# Nanobody design against a Bacillales GNAT N-acetyltransferase

The target was a GNAT family N-acetyltransferase from Bacillales, possibly a single domain of the protein. The site centered on its β-strands, where hydrophobic and charged side chains lay close together, and extended to nearby helices and loops.

Target sequence: MQRAGGNKSGRAVGYVIIAGLTNPHGSIELMRITISAKGKGYGRRVLRQVKRWAFEEQQAHRLWLDVKEENERALNLYLSEGFVIEGKLRECLKTGERYESLLVLSMLSSEYRD

Starting nanobody (VHH) sequence: QVQLQESGGGLVQAGGSLRLSCAASGNTSNVYSYGWYRQAPGKERELVASIVSDGSPLYADSVKGRFTISRDNAKNTVYLQMNSLKPEDTAVYYCAAIEVIGGSPYPSQREVKDYWGQGTQVTVSS

Numbering is sequential along each chain, not by an antibody scheme. All structures were modeled, and the effects on binding are estimates that no experiment has tested. Each trial made replacements in the best design so far and was compared with it.

## CDR3 and neighboring positions

In trial 1, P107F was predicted to bind much worse. This CDR3 proline had nestled among target E29, M31, W64 and D66, and the variant could not be placed reliably. Phenylalanine was probably too bulky there, and the loop may also have missed proline's rigidity.

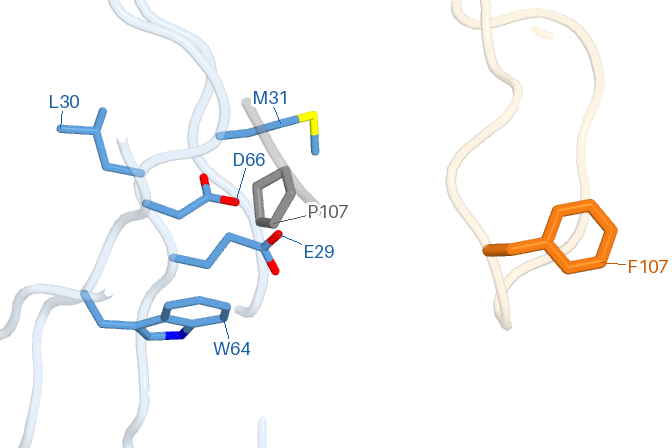
P107F on the earlier pose near target E29, M31, W64 and D66, with the old side chain gray, the new one orange and target residues blue. Only one of the repeated predictions is pictured each time, with dashes for its possible hydrogen bonds; the description keeps to bonds found in a majority of the models.

Trial 2, G35R+Y106R, brought a large predicted loss. Binder Y106 had rested against target L89, C92, L93 and L102, while G35 in CDR1 had no stable contact. No dependable pose emerged. Arginine seemed a poor match for that hydrophobic patch, although either replacement could have been responsible.

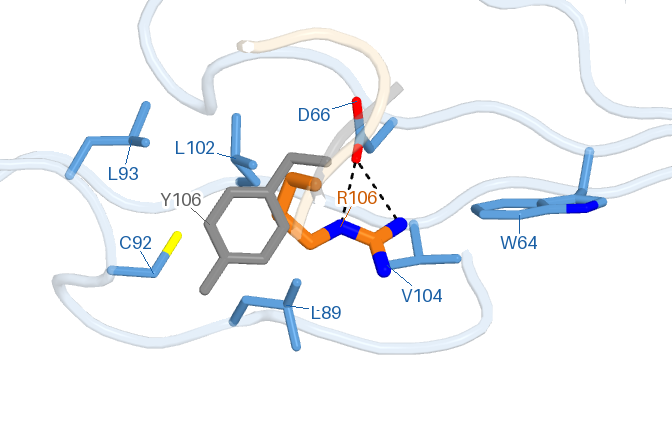
Y106R beside target L89, C92, L93 and L102.

A96I+I98T, in trial 3, scored below the starting design. In CDR3, I98 had touched target Q2, whereas A96 had no regular partner. The variant's placement was uncertain, so its contacts offered no explanation.

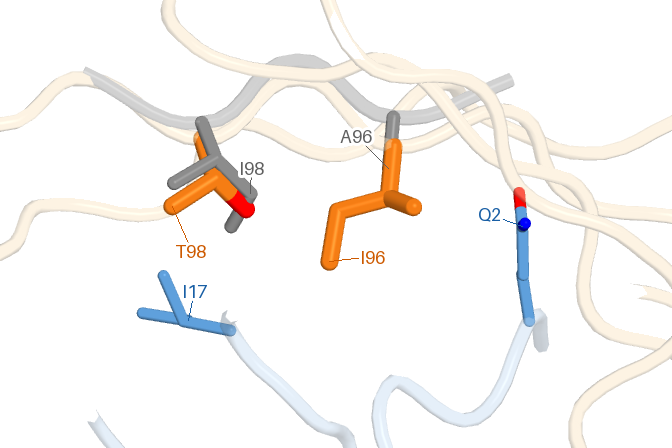
A96I+I98T with target Q2 and I17.

## The CDR loops along the target strand and helix

Trial 4, S33V+D54G, was predicted to bind better and was carried forward. In CDR1, serine's hydrogen bond to target Q2 gave way to valine packing against target Y15. In CDR2, aspartate had touched target T22, whereas glycine formed a backbone hydrogen bond to target W53.

The pose shifted: binder Y37 and L47 traded their packing on target R3 for V13 and G14, respectively. A nonpolar side chain plausibly suited the tyrosine ring, and glycine may have let CDR2 approach the helix, but their contributions were not separated.

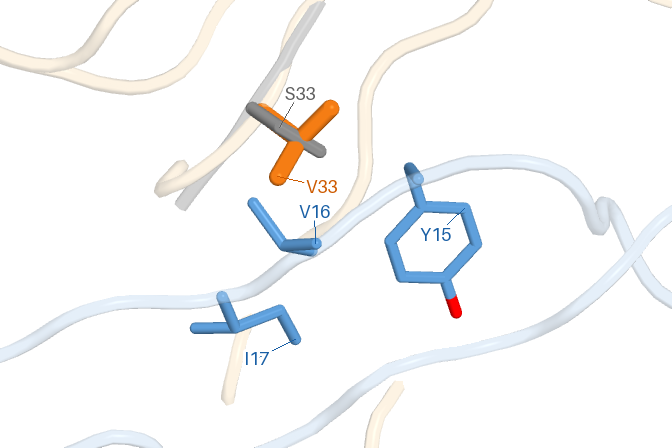
S33V near target Y15, V16 and I17, with the old binder laid onto the new pose.

In trial 5, V52I+L58M was strongly disfavored by the calculation. In CDR2, V52 had only grazed target V16, I17 and I18, while L58 lay against target Y15 and V16. The variant had no trustworthy pose. Both replacements preserved hydrophobicity, which suggested that side-chain shape mattered along this strand.

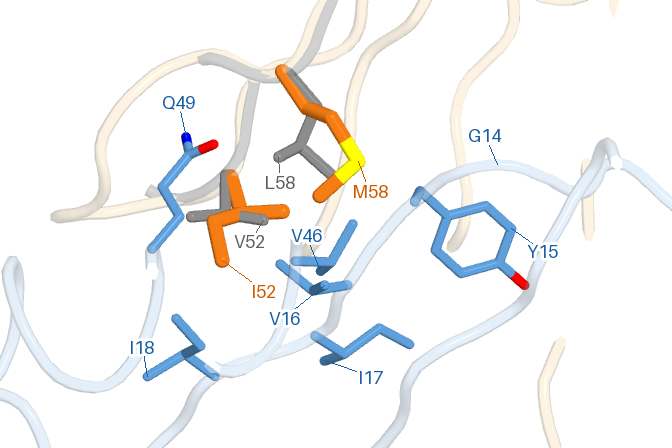
V52I+L58M on the earlier pose, beside target Y15, V16, I17 and I18.

V33Y+K113Q, trial 6, was predicted to be very damaging. Binder V33 had contacted target Y15, and K113 in CDR3 had no lasting contact. The complex could no longer be modeled with confidence. Tyrosine may have crowded the strand, though an indirect role for the lysine remained possible.

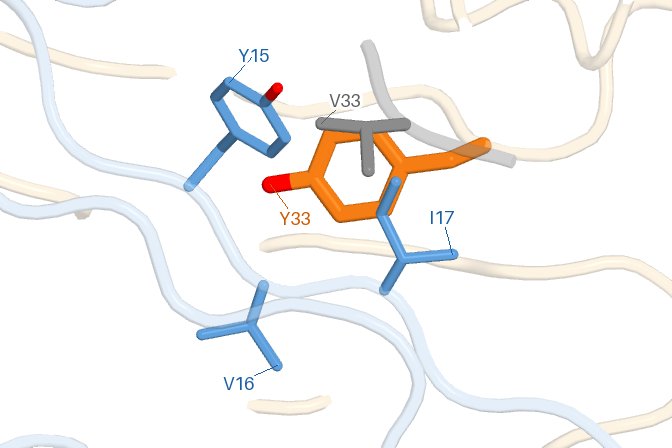
V33Y facing target Y15, V16 and I17.

Trial 7, V112P+K113T, scored far below the best design so far. Binder V112 had merely brushed target Y15, I17 and R32, and the variant found no convincing placement. Such light contacts did not explain the loss. Proline might have distorted CDR3, or binder K113, replaced here too, might have supported the loop.

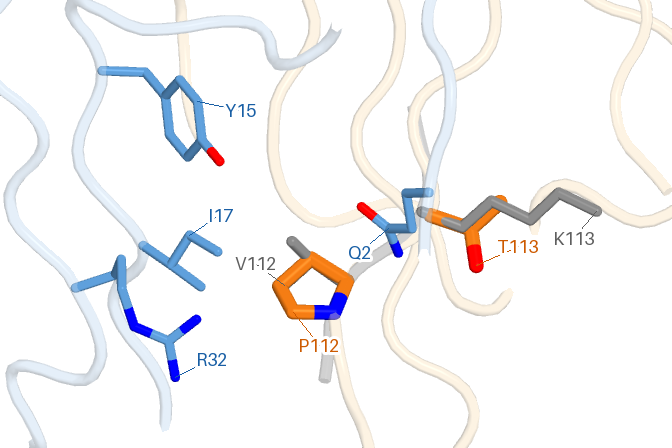
V112P+K113T on the earlier pose, with target Y15, I17 and R32.

In trial 8, S56L gave a predicted gain and was kept. The CDR2 serine had scarcely reached target Q49, W53 and E57, but leucine settled against V50 and W53 on the target helix. Covering these nonpolar side chains likely outweighed the hydrogen bonds lost elsewhere, from binder Y37 to target V13 and from binder P57 to target Q49.

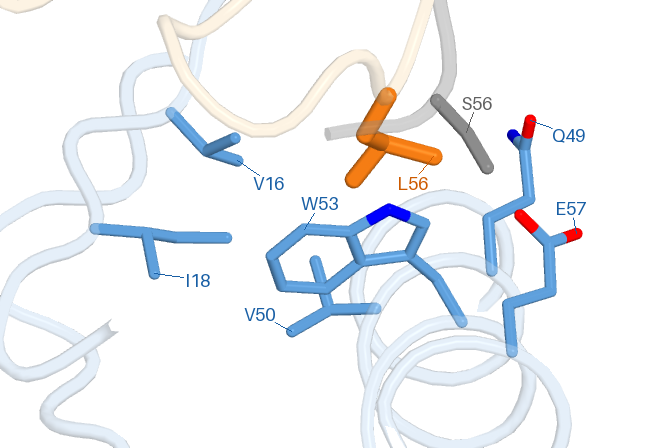
S56L beside target Q49, V50, W53 and E57.

S53G+P57K, in trial 9, was predicted to be advantageous and was also retained. Both CDR2 positions stayed at the fringe of the interface, 53 near target L21 and now W53, and 57 near target Q49. Elsewhere, binder V52 gained packing on target I18, and binder Y37 reached target A12 and recovered its bond to the V13 backbone, while some other packing was lost. The benefit may have been indirect, with a more flexible CDR2 seating itself differently.

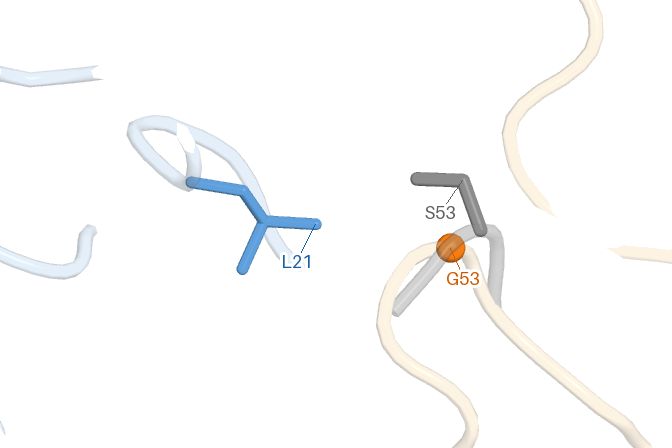
S53G near target L21.

## CDR3 and CDR2 side chains across the site

Trial 10, I98L+R110I, was predicted to bind much worse. Binder L98 still met target Y15. Binder I110 kept arginine's packing on target M31 and its backbone hydrogen bond to target R32, and added target I17, but the salt bridge to target E29 disappeared. Losing that charge pair was a plausible cause, although the leucine could have contributed.

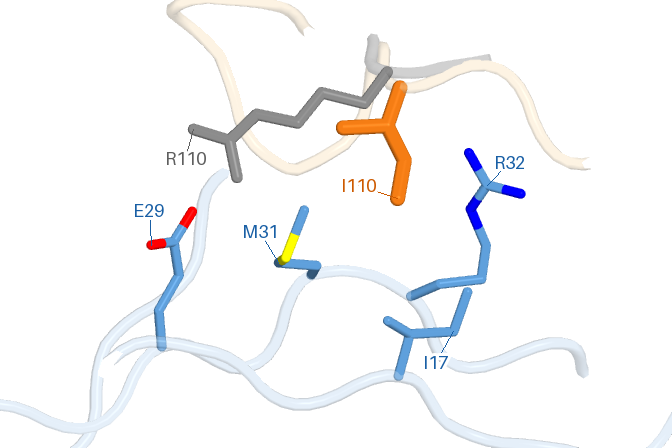
R110I among target I17, E29, M31 and R32.

The calculation also strongly disfavored Y106N+R110I in trial 11. Where tyrosine had covered the hydrophobic patch, the smaller, polar asparagine only skimmed target C92, L93 and L102. The salt bridge to target E29 was again absent, and binder P107 lost its backbone hydrogen bond to target R32. Both replacements removed contacts, so the cost of R110I alone remained unknown.

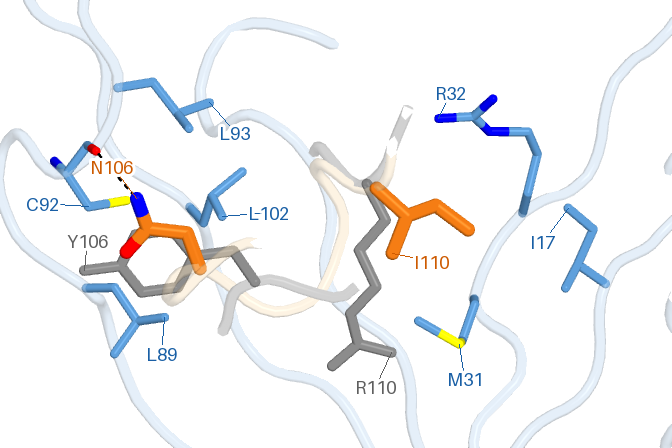
Y106N+R110I with target M31, R32, L89, C92, L93 and L102.

In trial 12, V52T+L56S produced a large predicted loss. Binder V52 had leaned on target V16 and I18, but threonine held no stable contact. Returning binder L56 to serine exchanged target V50 and W53 for a faint touch on T22, and the pose moved. These polar side chains probably deprived CDR2 of its hydrophobic anchoring.

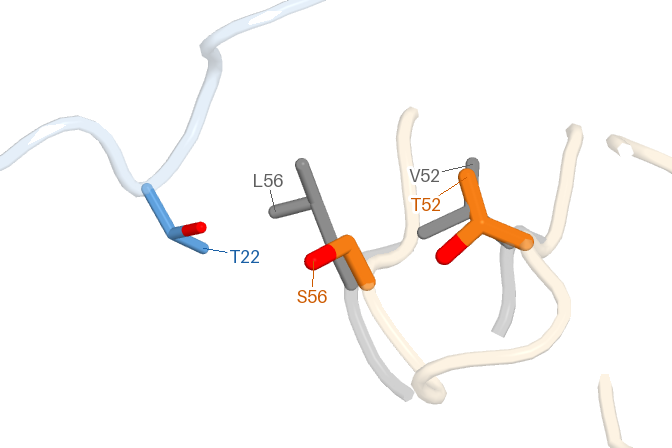
V52T+L56S with target T22, the old binder laid onto the new pose.

I98S+D114N, trial 13, was predicted to bind worse. Serine gave up isoleucine's packing on target Y15 and hardly reached target I17. Asparagine lost aspartate's hydrogen bond to the target A12 backbone, and binder Y37 lost its contacts with target A12 and V13. Either replacement could have loosened this end of the interface.

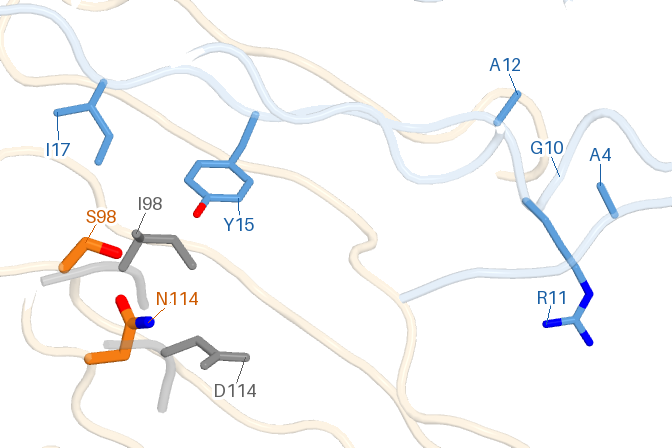
I98S+D114N near target R11, A12, Y15 and I17.

## The CDR2 turn and the flanks of CDR3

Trial 14, G54S, scored below the best design so far. Glycine's backbone hydrogen bond to target W53 vanished, serine made no consistent contact in its place, and binder V52 lost its packing on target I18. Even a small side chain apparently disturbed this turn.

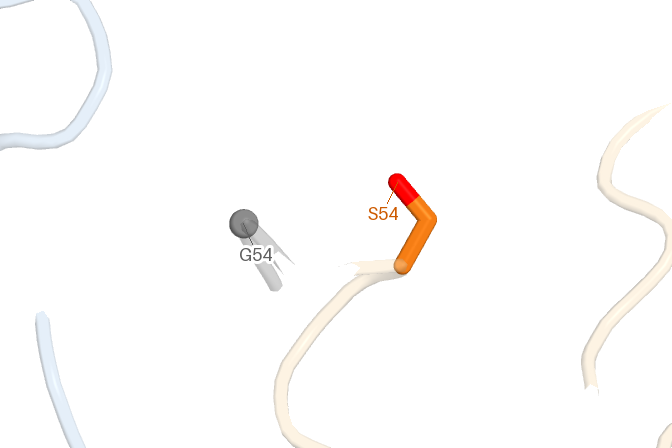
G54S with the old binder laid onto the new pose and no target residue close enough to draw.

In trial 15, Q109W was predicted to be damaging. The CDR3 glutamine had contacted target L93, and tryptophan additionally reached target K68 and L102. However, neighboring binder S108 lost its packing on target D66, so the large ring may have gained surface at the expense of the loop's fit.

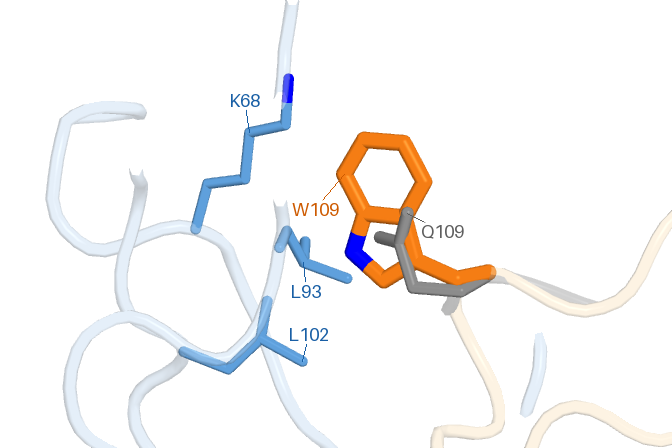
Q109W beside target K68, L93 and L102.

G54F, in trial 16, was disfavored by the calculation. Phenylalanine lay against target L21, W53 and Q58, but the backbone hydrogen bond to W53 was lost, as it had been with serine. This suggested that the backbone geometry available to glycine was worth more than added packing.

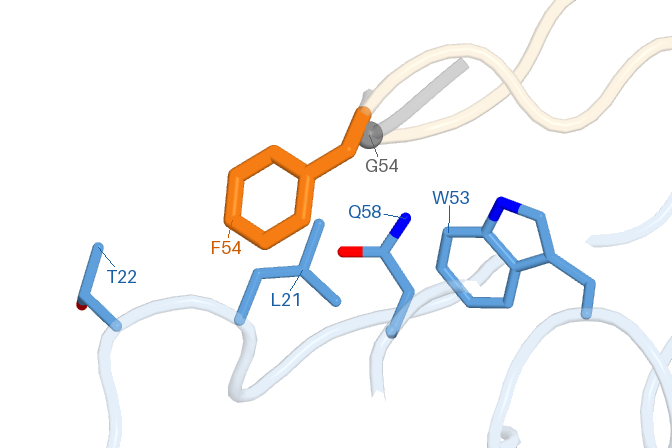
G54F among target L21, T22, W53 and Q58.

Trial 17, D114E, was predicted to be tolerated, with essentially no change. Glutamate preserved the hydrogen bond to the target A12 backbone and added packing on target R11 and A12, while binder W116 lost contact with target A4. Either acidic side chain seemed able to serve, and the design kept aspartate.

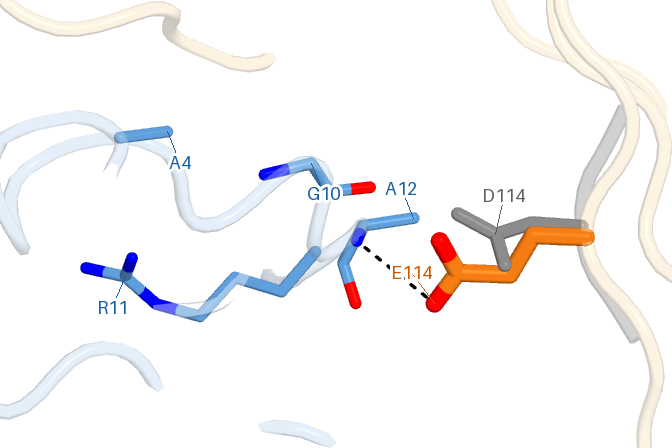
D114E near target A4, G10, R11 and A12.

## The whole interface

The best design overall carried S33V+S53G+D54G+S56L+P57K. It was predicted to bind far better than the start, and its interface was modeled with confidence.

Final sequence: QVQLQESGGGLVQAGGSLRLSCAASGNTSNVYVYGWYRQAPGKERELVASIVGGGLKLYADSVKGRFTISRDNAKNTVYLQMNSLKPEDTAVYYCAAIEVIGGSPYPSQREVKDYWGQGTQVTVSS

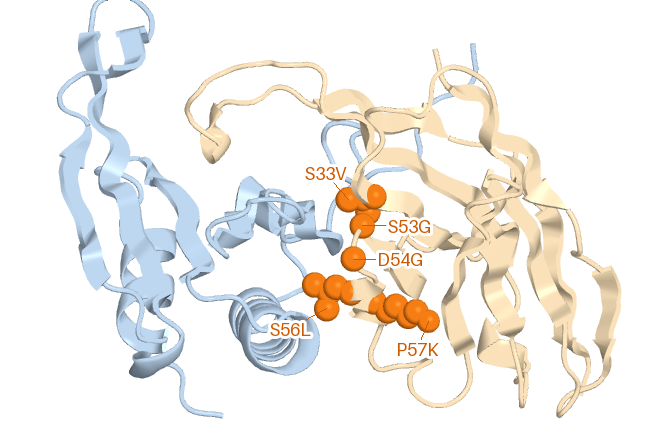
The final complex, with the target pale blue, the binder pale orange and side chains that differ from the start shown as orange spheres.

For CDR3, the predictions favored keeping aromatic Y106 on the target's leucine-rich patch, compact P107 beside target M31 and W64, and positive R110 opposite target E29. They also favored binder I98 against target Y15 and an acidic residue at binder 114 near the target A12 backbone. Binder S108 and the framework residues Y37, R45, D61 and W116 supplied further contacts but were never varied.

For CDR1 and CDR2, the predictions favored aliphatic side chains of matching size: V33 and V52 on the target strand from Y15 to I18, L56 on target V50 and W53, and L58 spanning strand and helix. Glycine was preferred at binder 54.

The calculation argued against bulky aromatic replacements at binder 54, 107 and 109, even where they added contacts. It also argued against polar replacements of the hydrophobic anchors and removal of the binder's R110 charge, although that evidence came from paired replacements and was less specific.